# Mutational analysis of an antibody Fv designed against a cupin domain

The target was a cupin domain-containing protein from a Deltaproteobacteria bacterium.

Target sequence: MQFCRIYTGGDGKSYFEELDQREGSKFFLTSLAVKALIFKNDMNREDLHRWHTAPRRQWCITLSGSVEIGVGDGTVRTFGPGDVFLAEDVTGQGHTAKPKNWIRAFGHLE

Starting Fv, with VH and VL each numbered sequentially: VH: EVQLVESGGGLVQPGGSLRLSCAASEFTIKGADMSWVRQAPGKGLEWVSVIKSDDSTYYADSVKGRFTISRDNSKNTLYLQMNSLRAEDTGVYYCARYHGDLLKYWGQGTLVTVSS VL: DIQMTQSPSSLSASVGDRVTITCQASQDVRVFLNWYQQKPGKAPKLLIFDIDTLQTGVPSRFSASGSGTDFTFTISSLQPEDIATYYCHQQLNNVQTFGQGTRLEIK

This is the structural model for those sequences.
Amino acid sequence: MQFCRIYTGGDGKSYFEELDQREGSKFFLTSLAVKALIFKNDMNREDLHRWHTAPRRQWCITLSGSVEIGVGDGTVRTFGPGDVFLAEDVTGQGHTAKPKNWIRAFGHLE
Amino acid sequence: EVQLVESGGGLVQPGGSLRLSCAASEFTIKGADMSWVRQAPGKGLEWVSVIKSDDSTYYADSVKGRFTISRDNSKNTLYLQMNSLRAEDTGVYYCARYHGDLLKYWGQGTLVTVSS
Amino acid sequence: DIQMTQSPSSLSASVGDRVTITCQASQDVRVFLNWYQQKPGKAPKLLIFDIDTLQTGVPSRFSASGSGTDFTFTISSLQPEDIATYYCHQQLNNVQTFGQGTRLEIK
């Protein structure tokens, strides 16, 4: 299972950072608060192919299909069913997203 | 930088029809959520319609059955077809784009005047 | 459609004053409540989303709170550049609505 965050570095570019998946870690020890949980069908959205920031801090869980996420250092990762990322790059260059029949859940943070 | 340019506004008689266009640049309209929002002279904002990423459409009660939102992906253009126009449809019509689910990028508007 | 009612419809205040605008929804809109600023002759600008989250670049003198059907927007110390009309906006479902607006003027 992929479990990472996307954040804005000091140079204004987005980067991936691995999140700890061990039992007793920050995200597997306690419940996580979210303002809203939203299910969305983002299939075939070509508008996301351009660089864009996250609209807010949010969890993203892929339920079906996939999304290819590109970040500022040229790294590209593909998220399929069961993969999770935390989008926190609300400033700067942002990331690219190339969905393929992508159905996802958002958990909005503050 | 996202840019939205509305056109097609003008003077039209009650009962007439008009089609507004919104040319998008610096982003691809295919799959984007987009809305029309209008504002009568000296009055507040009124949300009109949205087209969703899956091309499903929704309308305010005040325009339902008379207005149709659509897009042409090959021209990167959003449309609002307005039929059976009434005096209360007079106003500036803004094209707007969502960032995620937030209605954030707006055009400068085009004026529609419905009068005899 | 969900009705959004703002109070007051207009107000005048002095630079440095605390300004409060309220918004009431005809039904529970959960967290899907936003605030927009519109300066004369300009398109609206998103200031606050999800009840109380400031959009990037919005000054900290702007704040908002509320829940359910009752919401409040506050400018802690009014500045000359804050002259505008302010709107609440709900997006609970696919059909959205704005409040009627509150026109803010400087004395």
């Amino acid at each position: 299972m992929q479990f990472c965050r996307i954040y804005t570095g000091g140079d204004g570019k987005s980067y991936f950072e691995e999140l700890d998946q061990r039992e007793g870690s920050k995200f597997f020890l306690t419940s996580l608060a979210v303002k809203a949980l939203i299910f969305k069908n983002d299939m075939n959205r070509e508008d996301l192919h351009r660089w864009h920031t996250a609209p807010r801090r949010q969890w993203c869980i892929t339920l079906s299909g996939s999304v290819e996420i590109g970040v500022g250092d040229g790294t590209v990762r593909t998220f399929g069913p069961g993969d999770v990322f935390l989008a926190e790059d609300v400033t700067g260059q942002g990331h690219t997203a190339k969905p393929k029949n992508w159905i996802r859940a958002f958990g909005h943070l503050e | 930088e996202v840019q939205l340019v509305e056109s097609g506004g003008g003077l039209v008689q009650p009962g007439g029809s008009l089609r507004l266009s919104c040319a998008a640049s610096e982003f691809t309209i295919k799959g984007a959520d987009m809305s029309w929002v209008r504002q009568a002279p000296g009055k507040g904002l009124e949300w009109v319609s949205v087209i969703k990423s899956d091309d499903s459409t929704y309308y305010a009660d005040s325009v339902k059955g008379r207005f149709t939102i659509s897009r042409d992906n090959s021209k990167n253009t959003l449309y609002l077809q307005m039929n059976s126009l009434r005096a209360e449809d007079t106003g500036v019509y803004y094209c707007a784009r969502y960032h995620g689910d937030l209605l954030k990028y707006w055009g400068q508007g085009t004026l529609v005047t419905v009068s005899s | 459609d969900i009705q959004m009612t703002q109070s007051p419809s207009s107000l005048s205040a002095s630079v440095g004053d605390r300004v409060t605008i309220t918004c009431q929804a005809s039904q529970d809109v959960r967290v899907f409540l936003n605030w927009y600023q519109q300066k004369p002759g300009k398109a609206p600008k998103l200031l606050i989303f999800d009840i109380d989250t400031l959009q990037t670049g919005v000054p900290s003198r702007f704040s908002a709170s509320g829940s359910g059907t009752d919401f409040t927007f506050t400018i802690s110390s009014l500045q000359p550049e804050d002259i505008a009309t302010y709107y609440c906006h709900q997006q609970l479902n696919n059909v959205q609505t704005f409040g009627q607006g509150t026109r803010l003027e400087i004395k």

All structures and all effects on binding described here were computed, and none was measured in an experiment.

## Polar contacts across the interface

The first mutant combined VH Phe27→Arg, VH His99→Asn and VL Asp50→His. In the starting design, its parent, VH Phe27 grazed target Arg50, while VH His99 hydrogen-bonded to the backbone of target Thr53 and lay against target Thr53 and Pro55. VL Asp50 made a backbone hydrogen bond to target Lys35 and a salt bridge with target Arg56. Predicted binding was greatly reduced, and the complex could not be modelled with confidence. Losing the salt bridge or the packing of the histidine ring may have been responsible, but the three effects could not be separated.

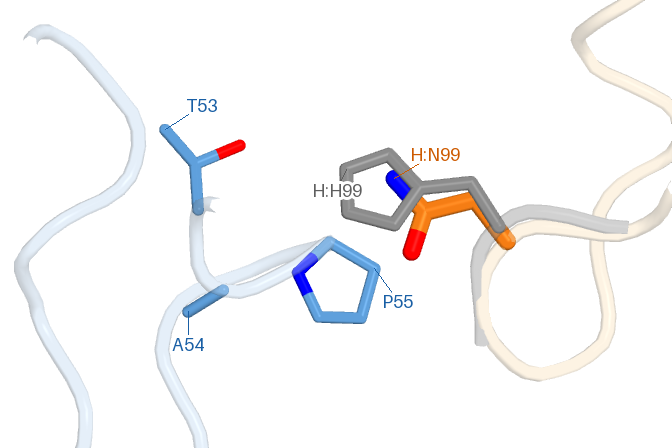
VH His99→Asn beside target Thr53, Ala54 and Pro55, with the old side chain in gray, the new one in orange and the target's residues in blue. Dashes in these pictures mark polar contacts in a single prediction; only those that persist from model to model count as bonds in the text.

VL Phe32→Gly, Asp52→Thr and Thr53→Val were next made together. VL Phe32 had rested on target Ile38, and the other two had held target Lys35, VL Asp52 through a salt bridge and VL Thr53 through a hydrogen bond. This mutant was a much poorer predicted binder, with no reliable placement on the target. The lysine's amino group would have lost two polar partners, a plausible cost, although removing the aromatic side chain could also have mattered.

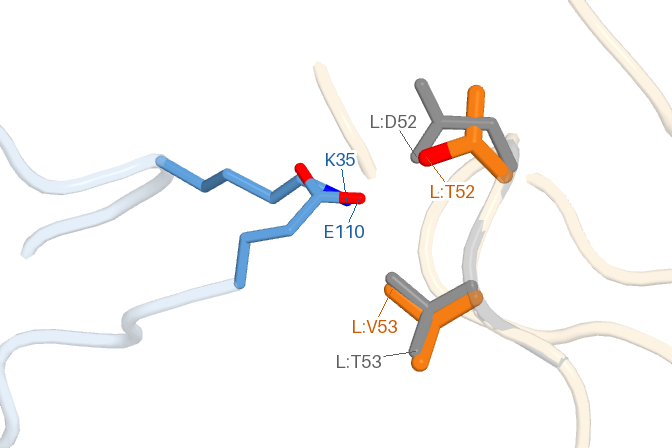
VL Asp52→Thr and Thr53→Val, shown with target Lys35 and Glu110.

## VH and the target's Arg45–Asp47 segment

Another mutant carried VH Lys30→Ser, VH Ala32→Asp and VL Ile51→Ala. VH Lys30 had packed and formed a salt bridge with target Glu46, and its backbone had hydrogen-bonded to those of target Glu46 and Asp47. VH Ala32 had sat against target Asp47, whereas VL Ile51 had no consistent contact. Predicted binding fell steeply, and no dependable structure emerged. A new carboxylate beside target Asp47 would be expected to repel it, making VH Asp32 a likely, though unproven, cause.

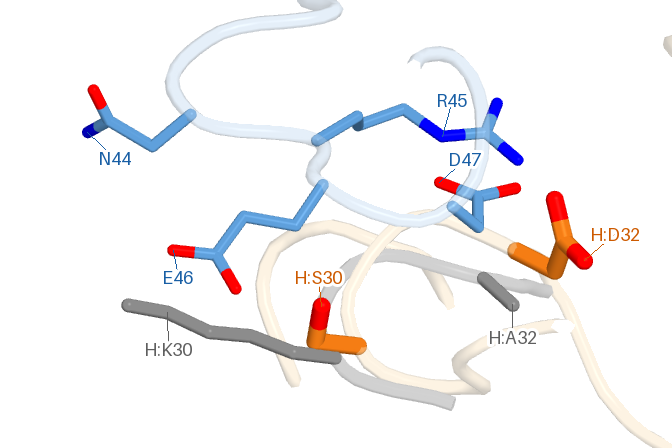
VH Lys30→Ser and Ala32→Asp alongside target Asn44 through Asp47.

The single mutation VH Ser53→Thr added a methyl group to a CDR-H2 residue that leaned on target Arg45. The result was a far poorer predicted binder whose contacts could not be assigned. Because threonine keeps the hydroxyl group, the difficulty probably lay in its branched shape.

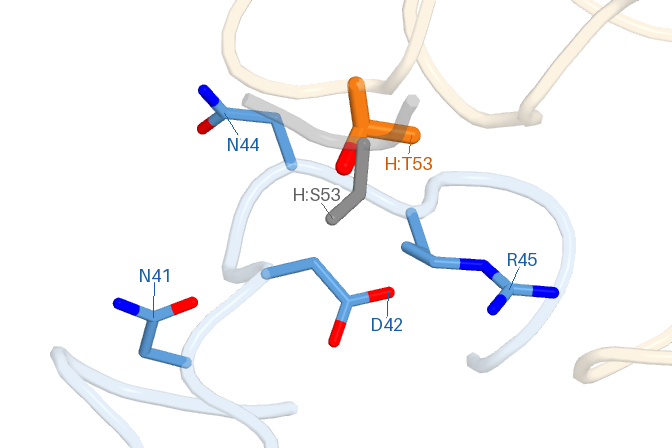
VH Ser53→Thr near target Asn41, Asp42, Asn44 and Arg45.

VH Ala32→Val enlarged the CDR-H1 side chain that abutted target Asp47 without introducing a charge. Predicted binding was sharply reduced, leaving the bound arrangement uncertain. This suggested that the site had little room beyond a methyl group, and that the earlier aspartate might have been unsuitable in size as well as charge.

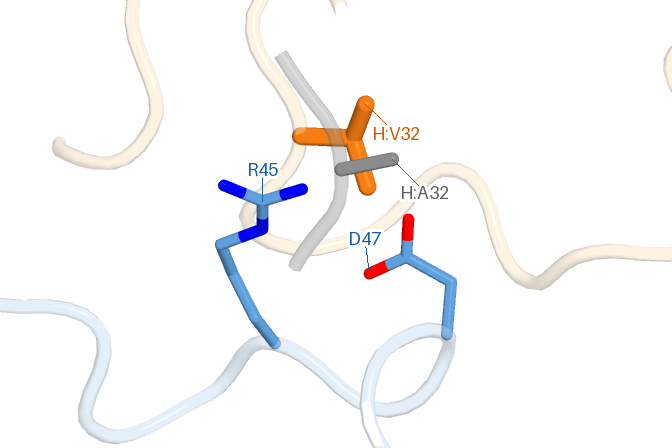
VH Ala32→Val with target Arg45 and Asp47.

## The tip of CDR-H3

VH Asp101→Trp replaced one of the two aspartates that formed salt bridges with target Arg56. The mutant was a much poorer predicted binder than the parent and yielded no trustworthy complex. Tryptophan can stack against arginine, but it cannot balance the positive charge, and its large ring may have been hard to accommodate here.

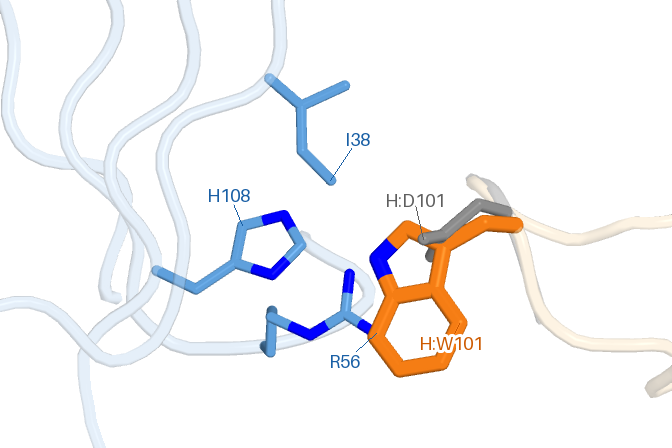
VH Asp101→Trp among target Ile38, Arg56 and His108.

At the neighbouring position, VH Gly100→Ser gave a side chain to a residue that only brushed target Lys40 and Pro55. A large reduction in predicted binding followed, and the new contacts were undefined. Glycine permits close approach and backbone angles that other residues disfavour, and the loop may have relied on either property.

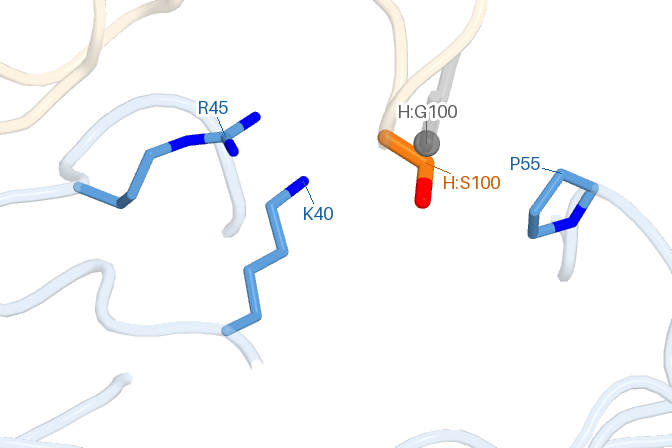
VH Gly100→Ser beside target Lys40, Arg45 and Pro55.

## Packing by CDR-L1 and CDR-H2

VL Val31→Asn altered a residue in marginal contact with Lys35 and Ala36 on a strand of the target. Predicted binding was strongly reduced, and the Fv could not be positioned reliably. Such sparse contacts did not readily explain the loss, although a polar amide may have been ill suited to a site that accommodated a nonpolar side chain.

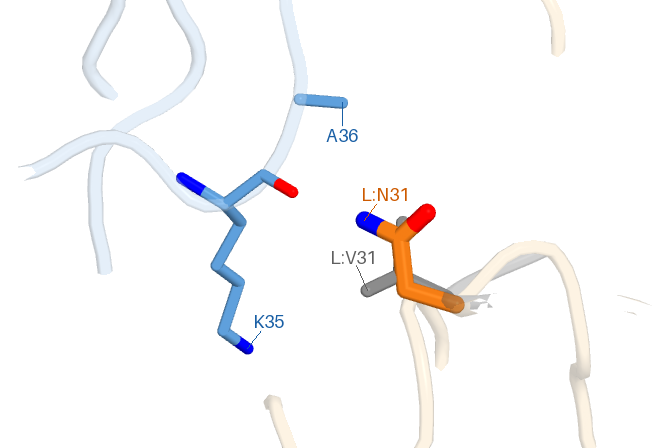
VL Val31→Asn facing target Lys35 and Ala36.

VL Phe32→Met exchanged the ring resting on target Ile38 for a flexible, still hydrophobic chain. Predicted binding was improved, and this mutant became the parent. The methionine made only glancing contact with target Ile38, and elsewhere VH Glu26 lost its backbone hydrogen bond to target Arg50, so the contacts did not account for the gain. One possibility was that a slimmer side chain let the surrounding surfaces settle together more easily.

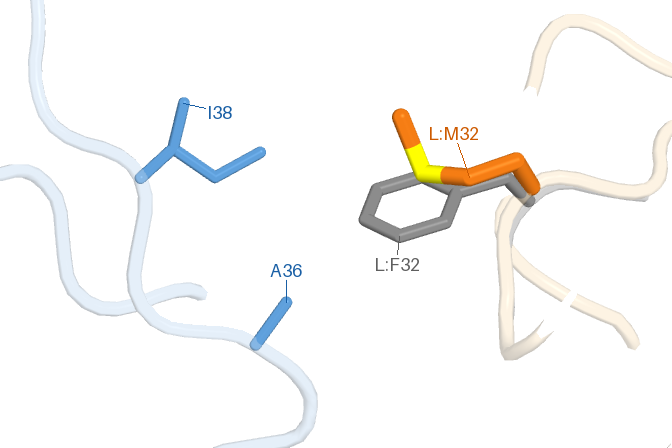
VL Phe32→Met with target Ala36 and Ile38.

In the new parent, VH Ser53 lay at the edge of contact with target Asp42 and Arg45, and VH Ser53→Gly removed its side chain. The mutant was a poorer predicted binder. The glycine made no persistent contact, and VH Thr28 ceased to pack against target Glu46. Together with the threonine result, this implied a narrow preference for serine, which may have supported the local structure without crowding it.

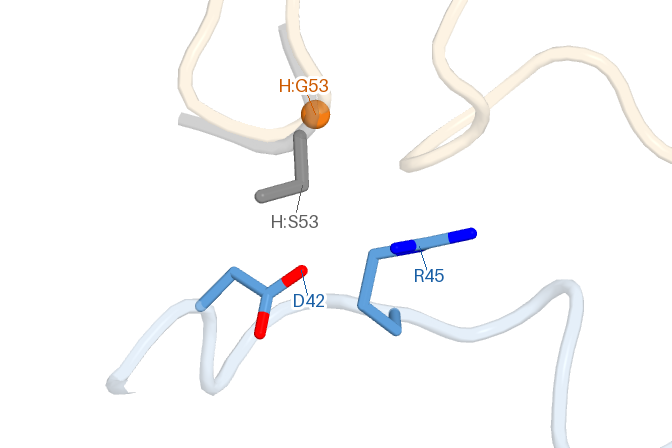
VH Ser53→Gly near target Asp42 and Arg45.

## Around target Arg56 and Glu46

VH Gly100→Gln, VH Asp101→Glu and VL Asp50→Glu were introduced as a set. The glycine had lightly touched target Pro55, both aspartates had paired with target Arg56, and VL Asp50 had also made its backbone hydrogen bond to target Lys35. Predicted binding was greatly reduced, with no credible model of the complex. Both negative charges were retained, so charge alone was evidently insufficient. The longer acids may have misplaced their carboxylates, or the loss of glycine may have been enough, as the earlier serine at that position suggested.

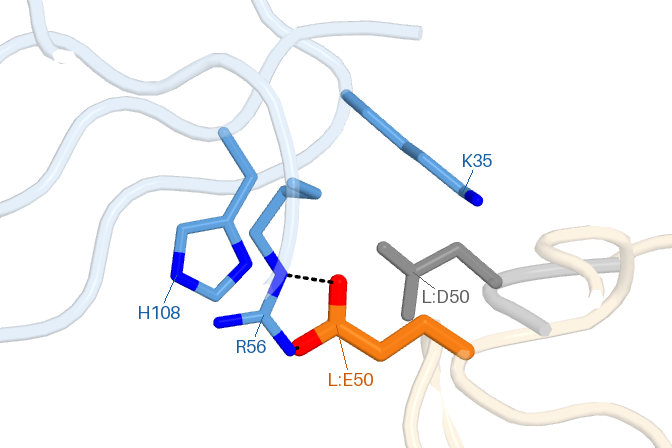
VL Asp50→Glu among target Lys35, Arg56 and His108.

The next mutant comprised VH Lys30→Ser, VH Leu102→Met and VL Thr56→Tyr. In the parent, these residues had respectively formed a salt bridge with target Glu46, lain against target Arg56 and contacted target Thr91. It proved a better predicted binder, and all three mutations were carried forward.

VH Ser30 packed against target Glu46, replaced the salt bridge with a hydrogen bond and kept the backbone bond to target Asp47. VH Met102 reached target Pro55 as well as Arg56, and VL Tyr56 maintained the contact with target Thr91. In addition, VH Glu26 regained its backbone hydrogen bond to target Arg50 and formed a salt bridge with it, while VH Thr28 came to rest on target Asp47. Better seating of CDR-H1 and broader packing by CDR-H3 were both plausible contributors, but no mutation could be credited individually. The tolerance of VH Ser30 here also pointed toward the other two mutations in the earlier mutant that contained it.

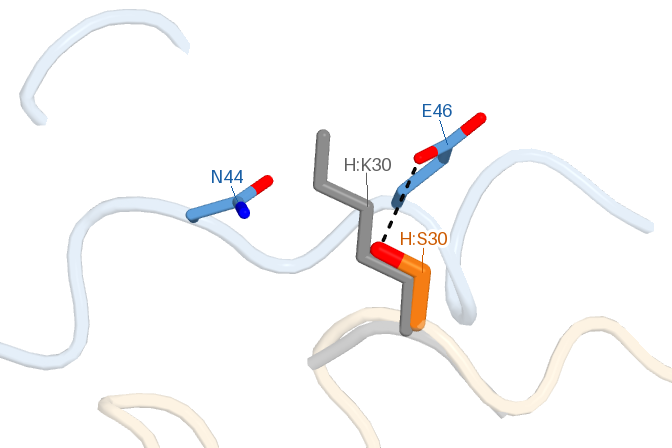
VH Lys30→Ser beside target Asn44 and Glu46.

VH Ser30→Met, VH Ala32→Leu and VL Val31→Glu were then applied to this parent. They replaced the hydroxyl bonded to target Glu46, the methyl group against target Asp47 and the valine skimming target Lys35 and Ala36. Predicted binding dropped heavily, and the interface could not be resolved. Methionine could not reproduce the hydroxyl's hydrogen bond, but the other two mutations were at least as suspect, since enlarging VH Ala32 and making VL Val31 polar had each been unfavourable alone.

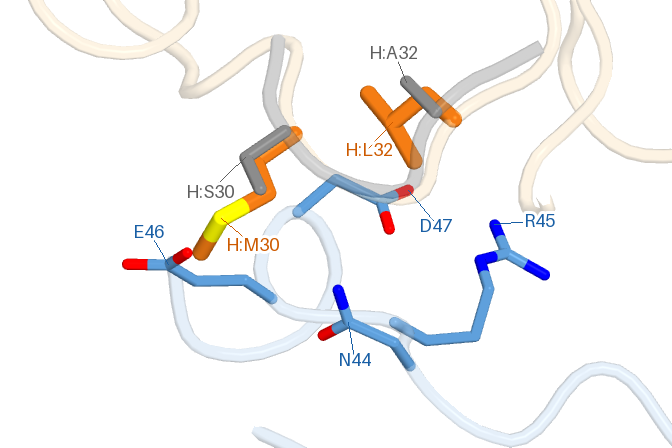
VH Ser30→Met and Ala32→Leu alongside target Asn44 through Asp47.

## The flanks of CDR-H3 and CDR-H1

VH Tyr98→Ile changed a CDR-H3 residue that had no sustained contact with the target. The mutant was a better predicted binder and replaced the parent. The isoleucine made no sustained contact either, but the interactions around it shifted. VH Gly100 gained a backbone hydrogen bond to target Arg56, VH Lys104 bonded to the backbone of target Pro55, and VH Asp101 transferred its salt bridge from target Arg56 to target Lys40. Meanwhile, VH His99 stopped packing against target Thr53, and VH Glu26 again lost its backbone bond to target Arg50. The benefit was therefore probably indirect, with the smaller, branched residue altering how the loop presented its neighbours.

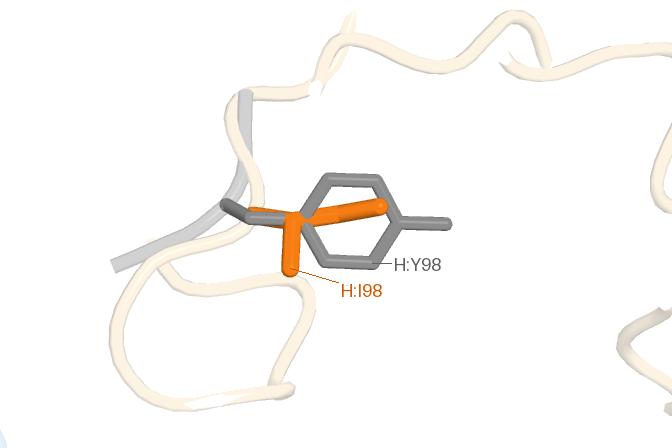
VH Tyr98→Ile, with no target residue close enough to be drawn.

VH Thr28→Pro placed a ring at a CDR-H1 position that lay against target Glu46 and Asp47. Predicted binding was essentially unchanged, and the parent was retained. Proline preserved both contacts and added one with target Arg50, while the hydrogen bond from VH Lys104 to target Pro55 disappeared. The gain and loss may have offset each other, and the threonine hydroxyl appeared dispensable.

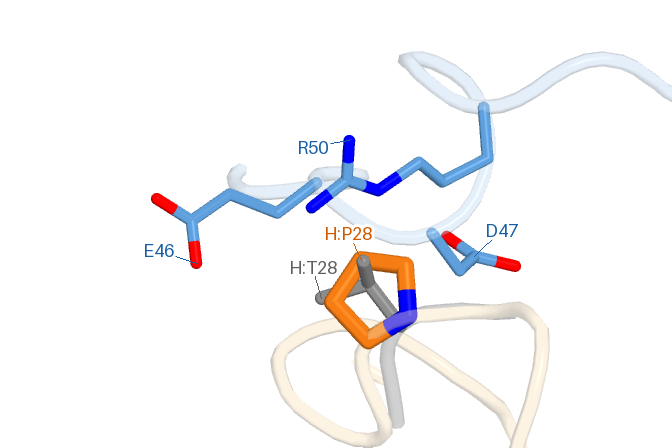
VH Thr28→Pro with target Glu46, Asp47 and Arg50.

## CDR-H3 and CDR-L2 at the target's Thr53–Arg56 loop

A further mutant joined VH His99→Ile, VH Lys104→Tyr and VL Asp50→Gln. VH His99 had bonded to the backbone of target Thr53 and rested on target Pro55, whose backbone accepted a bond from VH Lys104. VL Asp50 had engaged target Lys35 and Arg56 as before and, in this parent, also hydrogen-bonded to target His108. The combination was a far poorer predicted binder, for which no convincing complex was obtained. Each mutation replaced a group making a specific polar interaction, and any of them could have contributed.

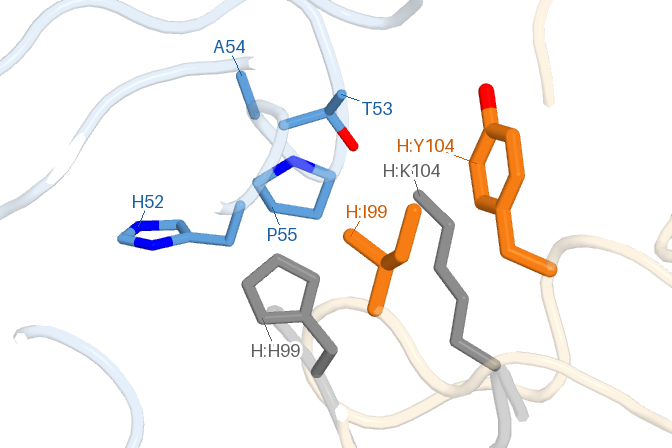
VH His99→Ile and Lys104→Tyr beside target His52 through Pro55.

VL Asp50→Leu changed only the aspartate that contacted target Lys35, Arg56 and His108. Predicted binding was severely reduced, and the mode of binding became uncertain. Leucine resembles aspartate in branching but has neither its charge nor its hydrogen-bond acceptors, so the carboxylate was probably the important feature. This reading was compatible with the losses in the combined mutants carrying histidine, glutamine or glutamate here, the last of which would have held its charge farther out.

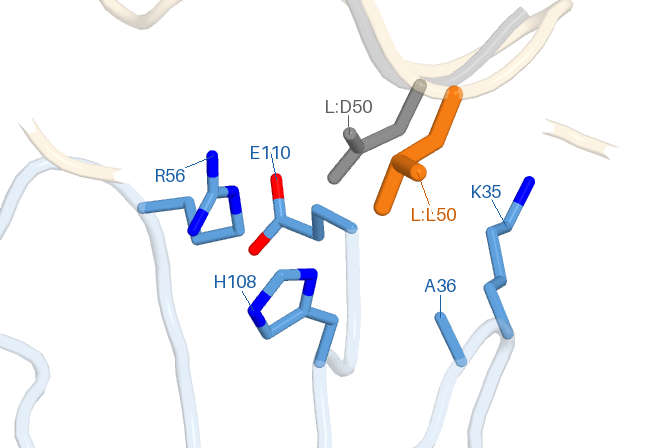
VL Asp50→Leu among target Lys35, Ala36, Arg56, His108 and Glu110.

## The interface as a whole

The best design carried VH Lys30→Ser, Tyr98→Ile and Leu102→Met together with VL Phe32→Met and Thr56→Tyr. It was a much better predicted binder than the starting Fv, although its interface was modelled with only moderate confidence.

Final Fv: VH: EVQLVESGGGLVQPGGSLRLSCAASEFTISGADMSWVRQAPGKGLEWVSVIKSDDSTYYADSVKGRFTISRDNSKNTLYLQMNSLRAEDTGVYYCARIHGDMLKYWGQGTLVTVSS VL: DIQMTQSPSSLSASVGDRVTITCQASQDVRVMLNWYQQKPGKAPKLLIFDIDTLQYGVPSRFSASGSGTDFTFTISSLQPEDIATYYCHQQLNNVQTFGQGTRLEIK

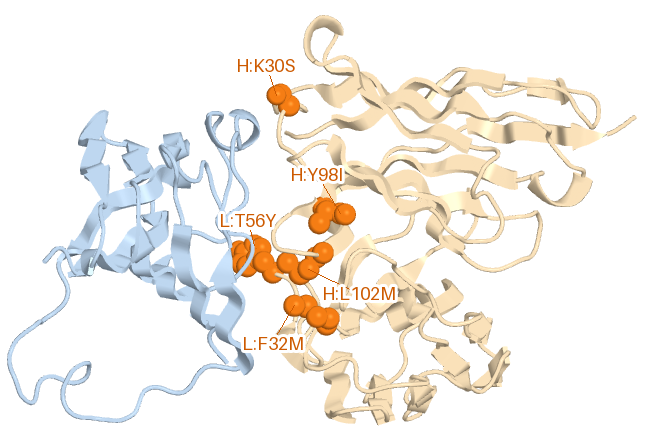
The whole final complex, with the target in pale blue, the binder in pale orange and the side chains that differ from the start as orange spheres.

The predictions favoured a binder that met the target's basic residues with well-placed acids. The evidence was strongest for VL Asp50, paired with target Arg56, and VH Asp101, ultimately paired with target Lys40. VL Asp52 and Thr53 held target Lys35, and VH His99 and Lys104 bonded to the target's loop backbone, but these were changed only in combinations. The salt bridges from VH Glu26 to target Arg50 and from VH Arg97 to target Asp47 went untested, as did the packing of VL Phe49 against target Arg56.

Small residues were preferred at VH Ala32, Ser53 and Gly100, and nonpolar valine at VL position 31. Methionine at VL position 32 and isoleucine at VH position 98 were each favoured over an aromatic residue, whereas VH Ser30, VH Met102 and VL Tyr56 were supported only as a group. VH position 28 accepted either threonine or proline. The predictions argued against enlarging the small residues, trimming VH Ser53 to glycine, making VL Val31 polar, or replacing VL Asp50 or VH Asp101 with a hydrophobic side chain.